# A minibinder against a Bacillota isopentenyl-diphosphate delta-isomerase

## The starting design and how it sits

The starting design is a 94-residue minibinder that lays a β-sheet against isopentenyl-diphosphate delta-isomerase from Bacillota. All structures and binding outcomes described here are computed, and none has been measured.

Target sequence: MLRNEVVLVDVNDNEIRSETKENAHKQPLLHRAFSVFIYNSNNEILVQKRAAHKYHSSNLWANACCSHPKQKEDVKESANERLKDEVGIETEIEELFSFTYLNKFNDNLYEYEYDHVFLGKYDGEIILNEEEASETKWISLDELEQDLTFNPLKYASWFIICAPKVIQHLKNHSTSDLI

Starting binder sequence: MSEEEIEEIYEEYEKKEVDFYPGKASKEYFVGHIVIELKNESGRKINAYAFFKYNIKENEYKLYPSNYSGLSEEDKELFIEITSEAIEEFKKSQ

Here is the predicted structure of the unmutated complex.
Amino acid sequence: MLRNEVVLVDVNDNEIRSETKENAHKQPLLHRAFSVFIYNSNNEILVQKRAAHKYHSSNLWANACCSHPKQKEDVKESANERLKDEVGIETEIEELFSFTYLNKFNDNLYEYEYDHVFLGKYDGEIILNEEEASETKWISLDELEQDLTFNPLKYASWFIICAPKVIQHLKNHSTSDLI
Amino acid sequence: MSEEEIEEIYEEYEKKEVDFYPGKASKEYFVGHIVIELKNESGRKINAYAFFKYNIKENEYKLYPSNYSGLSEEDKELFIEITSEAIEEFKKSQ
């Protein structure tokens, strides 16, 4: 039950209208997105390996889920729904920050997103939707930071941009807020 | 999308924020990536990144393909200049 529409936004994340994914990728058109990061009590981050048939960034590692909110749907509620659908997680999430990126795949294909980054804590079982990802794993903050530095081509473009900030956030709160 | 909206995406950008993530790969190399937030006059922001490899002994670095391919040639030159400055500052701190 995938929607093929996205919500177009201006540079300040004000909603303009809905548009097809196809048009948004071709022109390109700035549209709203979200990226959900999940950590556990061991300060590990959940990563997924994107399925081989994904339109772009197939077989690359990324955060727990990412997608597009539906029109008239709160971004946080949409993120929770996708989190449940992709990895079987229900937990409280909070928005940490947002960022905009433009990625050119070729002369006729772009990704131009206003991306809302969410964080949540979860220690339960992962129930993977194998249509979305081929595998998941928990990776420690230090190992992920090292892997991003030395093996960055394993990871999706938006993950390379935003994951270091999430790691730093968790490290700062791990030293001050835990125990 | 109108032609005016497309032109706004490719307007000249200027630096707004730099995040630099280096790591020592060996006695011979530093590697890592840099993320640069750029902003144009229309208020559009774009986060661009590149991977780098710095050969300590040869005092040379190389940038690898990244998402900055969507930038104009002038803005790509700006990105390269900012990256060079970050690497030079890192060298001094070592």

Binder strand 3 pairs with a target strand through backbone hydrogen bonding between binder N47 and target T100. Nearby, binder I46 touches target L102, and binder R44 meets target V11 and Y112. The face of the sheet covers a largely nonpolar, helical patch: binder Y21, A25, V31, H33, V35, Y49 and F51 together reach target F150, P152, L153, S157, I160, I161 and P164. Binder D19 forms a salt bridge with target K165.

Each candidate is made from the best design so far, called the parent, and compared with it. Changes always refer to binder residues.

## The sheet and an adjoining loop

G70Q is predicted to weaken binding greatly. The parent's loop glycine just grazes target L102, and with glutamine the complex has no reliable placement. The loop may need glycine's small size or backbone freedom.

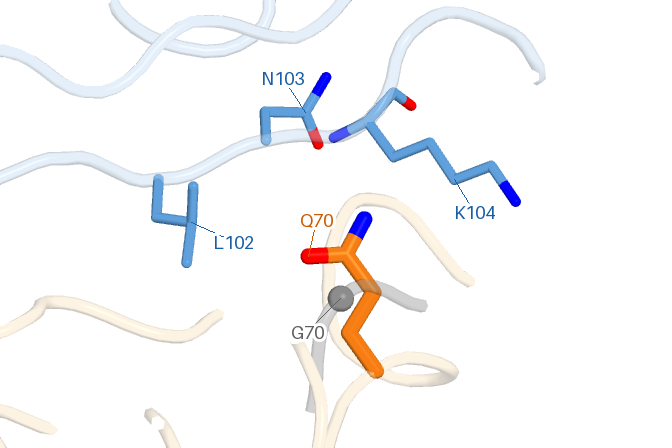
G70Q near target L102, N103 and K104, with the old side chain in gray, the new one in orange and target residues in blue. The close-ups each come from a single predicted structure, whose polar contacts are dashed; some don't hold up in repeat predictions, and the text doesn't count them.

With E3K/R44E/F51L, predicted affinity is far lower, and no dependable complex emerges. In the parent, loop residue E3 has no lasting target contact. On strand 3, R44 touches target V11 and hydrogen-bonds to Y112, while F51 rests on target P152, L153 and I160. Leucine may cover that patch less well than a ring, but the effect cannot be separated from the two charge reversals.

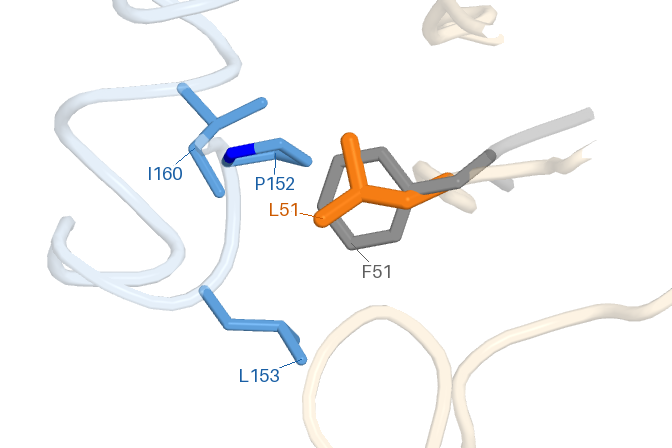
F51L beside target P152, L153 and I160.

For H33F/Y61V/Y68D, computed binding goes up, and this candidate becomes the parent. On strand 2, histidine reaches only target I160, whereas phenylalanine also meets L148, T149 and P164, plausibly a better match for this nonpolar surface. Loop residue D68 gains a contact with target K104 that tyrosine lacked, and position 61 on strand 4 stays clear of the target. Elsewhere, binder Y10 settles against target L102, and binder N67 loosens from target N103. No single change can be credited.

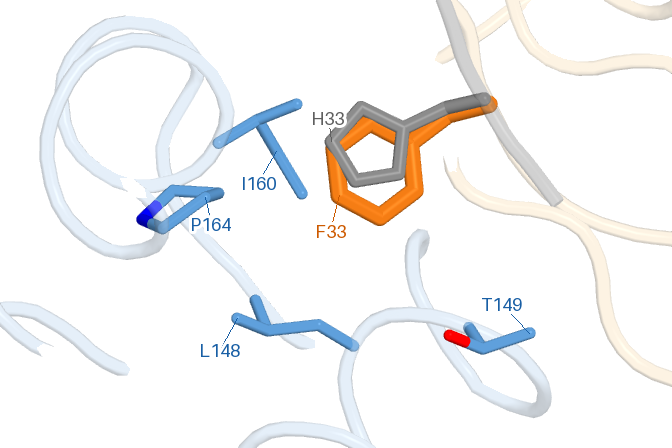
H33F among target L148, T149, I160 and P164.

I46L leaves predicted affinity about the same, so the parent is kept. Isoleucine on strand 3 only brushes target T100 and L102, while leucine sits more fully against these and Y101. Either nonpolar shape appears acceptable, and the added contact brings no clear gain.

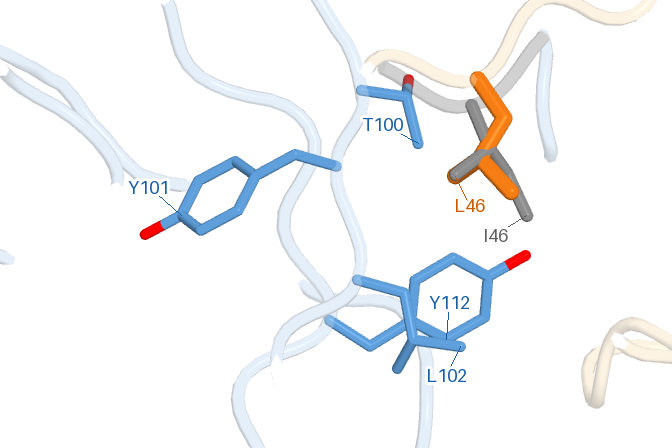
I46L next to target T100, Y101, L102 and Y112.

Computed binding is essentially unchanged by N47Y, which is not carried forward. Tyrosine keeps the contacts with target F99 and I161 and the backbone pairing with T100, but gives up asparagine's side-chain hydrogen bond to the T100 backbone. That bond seems dispensable, or else the ring makes up for it.

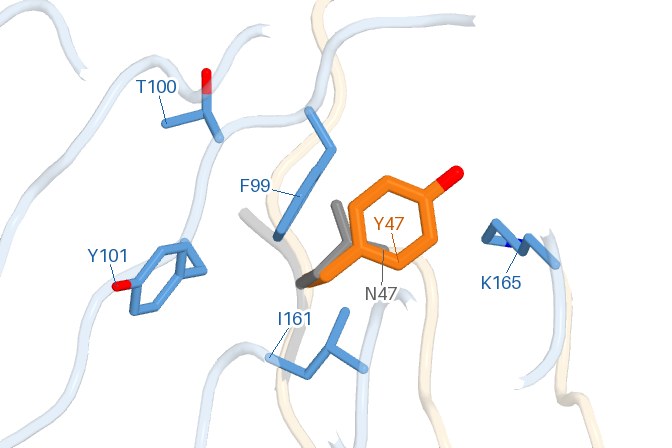
N47Y with target F99, T100, Y101, I161 and K165.

## Strand 1 and the edges of the interface

E3M/Y21F/F51G is predicted to weaken binding sharply, and the binder's position becomes uncertain. The parent's E3 is away from the target, Y21 on strand 1 leans on target P164, and F51 covers target P152, L153 and I160. Glycine removes that cover and is a poor strand former, making it the likeliest cause, although the lost Y21 hydroxyl or the new methionine could contribute.

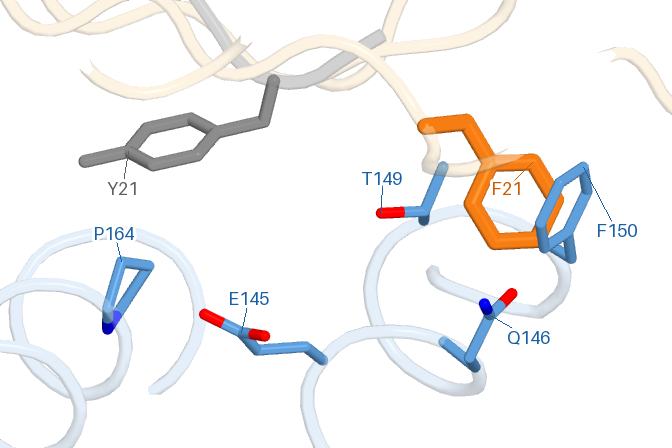
Y21F, overlaid on the parent's pose, near target T149, F150 and P164.

Predicted affinity falls steeply with G23F/P65W/D68Y, which yields no trustworthy arrangement of the two chains. In the parent, G23 on strand 1 skims target T149 and F150, loop residue P65 skims target L153, and D68 contacts target K104. Three large rings at these margins may crowd the interface or distort the binder, but their effects are not resolved.

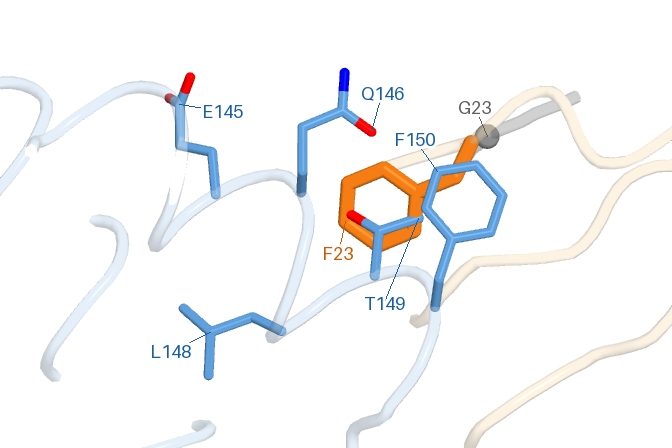
G23F, overlaid on the parent's pose, near target L148, T149 and F150.

The candidate I9L/N47D/Y64K has a lower predicted affinity. Loop position 9 loses its contact with target Y112, and position 64 on strand 4 loses a light touch on target P152. D47 retains the backbone pairing with target T100 and the contacts with F99 and I161, trading the side-chain hydrogen bond for a salt bridge to target K165. The new charge pair is not enough to carry the combination.

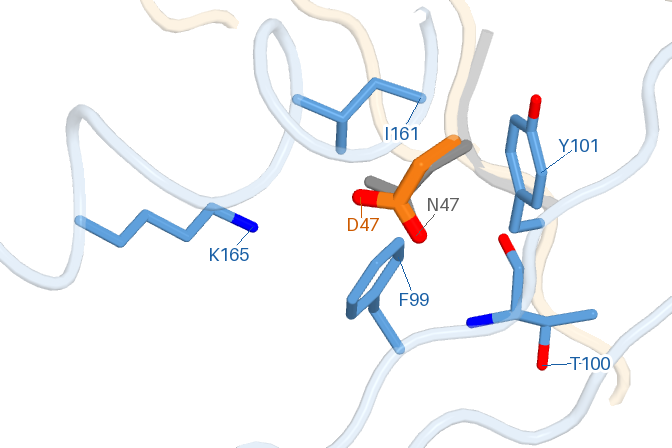
N47D with target F99, T100, I161 and K165.

Y10L makes computed binding go down by a large margin. The parent's loop tyrosine lies against target L102, whereas leucine holds no stable contact. The position seems to need tyrosine's reach, ring or hydroxyl, since nonpolar character alone does not suffice.

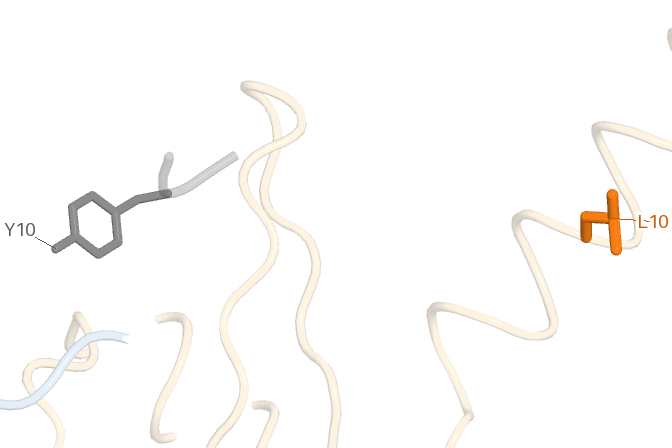
Y10L, with the old binder overlaid on the new pose and no target residue close enough to draw.

With G23R, predicted affinity decreases markedly. Arginine presses on target Q146, T149 and F150, where glycine only skimmed the latter two, yet binder Y10 loses its hold on target L102. A bulky side chain here may shift the binder and cost contact elsewhere, which would also fit the earlier candidate containing G23F.

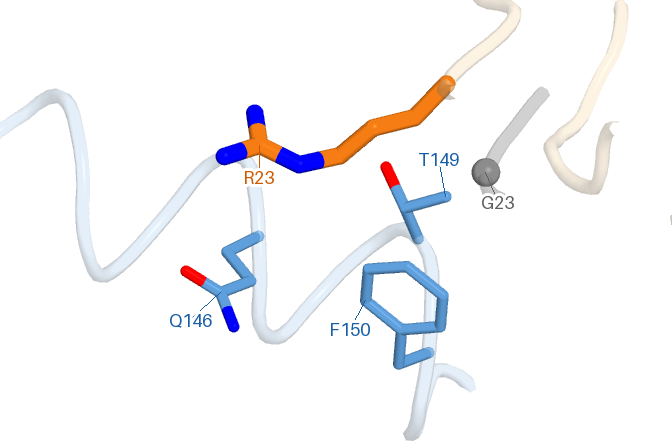
G23R against target Q146, T149 and F150.

G32Q/I46L/D68N is predicted to weaken binding severely, and no convincing docked structure results. The parent's G32 on strand 2 lies just within reach of target T149, I46 brushes target T100 and L102, and D68 touches target K104. Because I46L alone was neutral, suspicion falls on the added bulk at 32, the lost negative charge near the target lysine, or both.

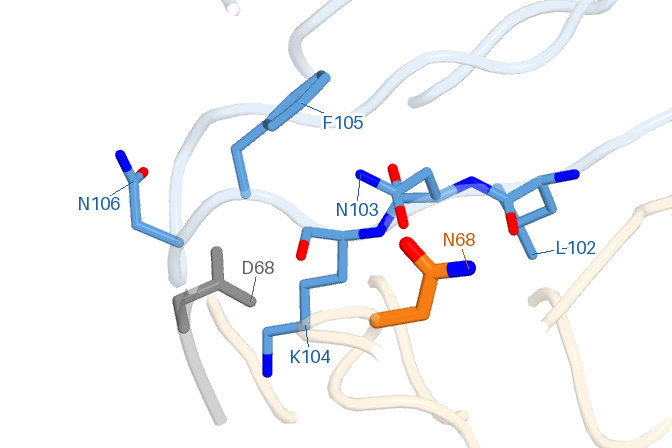
D68N, overlaid on the parent's pose, near target N103, K104 and F105.

## Strand 3 and its surroundings

R44E on its own is predicted to strengthen binding, and the candidate becomes the parent. Both the arginine and the glutamate touch target V11. Elsewhere, binder I9 gains a contact with target L102, and binder Y64 with target L153. The local contacts do not explain the gain, which may reflect better charge balance or a small reseating of the binder. It also suggests that R44E was not the main liability in E3K/R44E/F51L, although that candidate had a different parent.

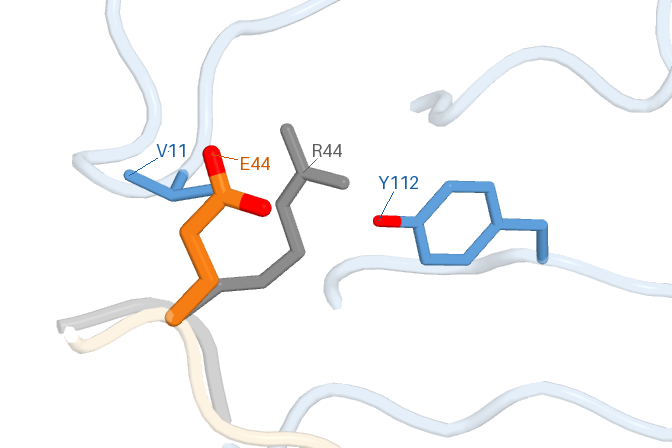
R44E beside target V11 and Y112.

For D19I, predicted affinity is much lower, with no well-defined complex. This strand 1 aspartate makes no persistent target contact in the parent, so direct contacts do not account for the result. Its charge may still matter, given the salt bridge to target K165 in the starting design.

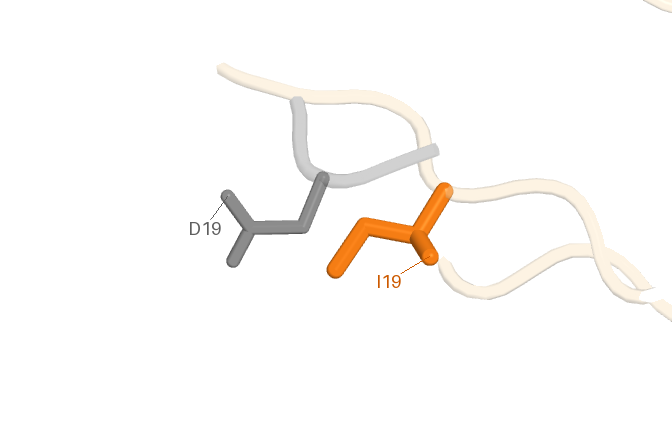
D19I, with no target residue close enough to draw.

Computed binding goes down heavily with I46E, and the binder no longer docks with any certainty. Isoleucine here rests on target L102. Since leucine was tolerated, the likely problem is placing a charge against a nonpolar neighbor, next to the paired strands.

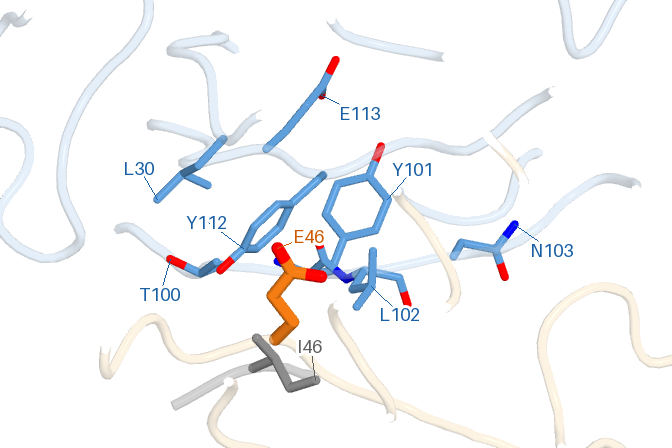
I46E, overlaid on the parent's pose, near target T100, L102 and Y112.

## Strand 2 and the outer loops

N67S makes little difference to predicted affinity and is not kept. The loop's faint contact with target N103 gives way to an equally faint one with F105, and binder Y64 slips off target L153. Either small polar residue appears to suit this rim position.

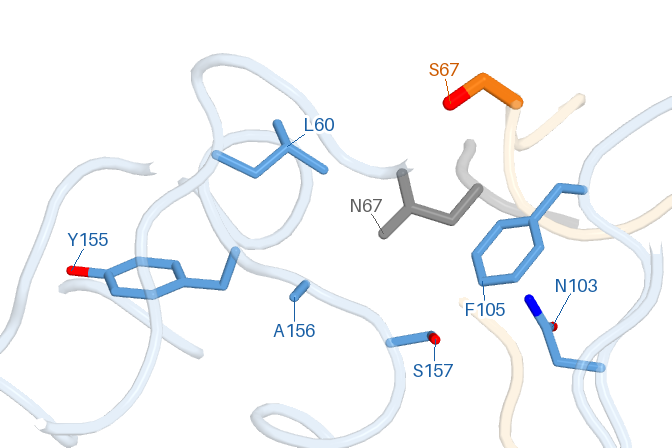
N67S near target N103 and F105.

Predicted affinity decreases with F33Y. Tyrosine meets the same target residues as phenylalanine, L148, T149, I160 and P164, but binder I9 parts from target L102 and binder Y64 from target L153. The added hydroxyl may be hard to accommodate in this mostly nonpolar site. A preference for a wholly nonpolar ring would also fit the earlier gain when histidine was replaced.

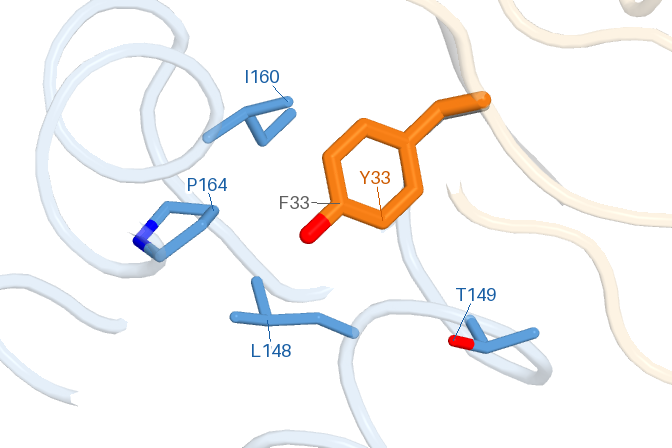
F33Y among target L148, T149, I160 and P164.

E3K/E7R/N67S is predicted to weaken binding. Position 3 stays off the target, loop position 7 loses its slight contact with target K104 and Y110, and position 67 loses its own with target N103. Binder I6 picks up target L102, while binder Y64 leaves target L153. As N67S alone was neutral, the charge reversals are the likelier cause, perhaps through repulsion from target K104.

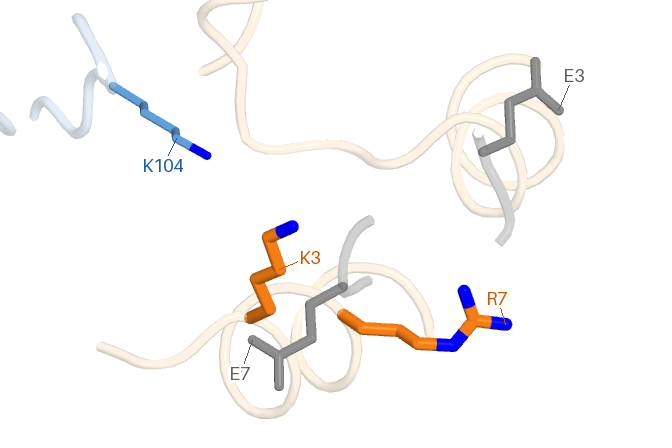
E3K and E7R near target K104, with the old binder overlaid on the new pose.

## The assembled interface

The best design overall carries H33F/R44E/Y61V/Y68D. Its predicted affinity is far higher than that of the starting design, and its interface is modelled with confidence.

Final binder sequence: MSEEEIEEIYEEYEKKEVDFYPGKASKEYFVGFIVIELKNESGEKINAYAFFKYNIKENEVKLYPSNDSGLSEEDKELFIEITSEAIEEFKKSQ

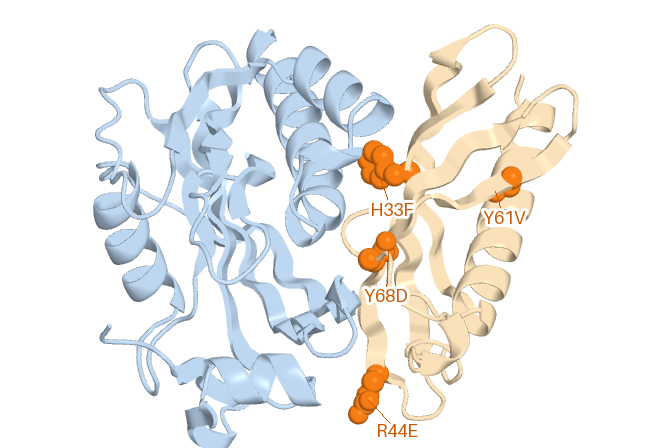
The whole final complex, with the target in pale blue, the binder in pale orange and side chains that differ from the start as orange spheres.

## What the target wants from a binder

The predictions favor a binder that pairs with the target strand at T100 and covers the neighboring helical patch with nonpolar and aromatic side chains. Binder position 47 supplies the backbone pairing and accepts asparagine or tyrosine. Over target L148, T149, I160 and P164, binder position 33 does better with phenylalanine than with tyrosine. Binder Y21, V31, V35, Y49, F51 and Y64 complete the cover, though none was varied alone.

Target L102 is the other focus. The predictions favor isoleucine or leucine at binder position 46, and tyrosine at 10, which hydrogen-bonds to the L102 backbone in the final model, with binder I9 alongside. At the margins they favor glutamate over arginine at binder position 44, aspartate retained at 19, and glycine at 23 and 70.

The changes to avoid are bulk at those glycines, a charge like glutamate's at 46, and a hydroxyl on the ring at 33. With less certainty, because they appeared only in combinations, the predictions also disfavor shrinking binder F51, enlarging G32, removing the charge of D68, and making positions 3 and 7 positive. An extra contact or salt bridge does not by itself signal higher predicted affinity, particularly when contacts elsewhere are lost.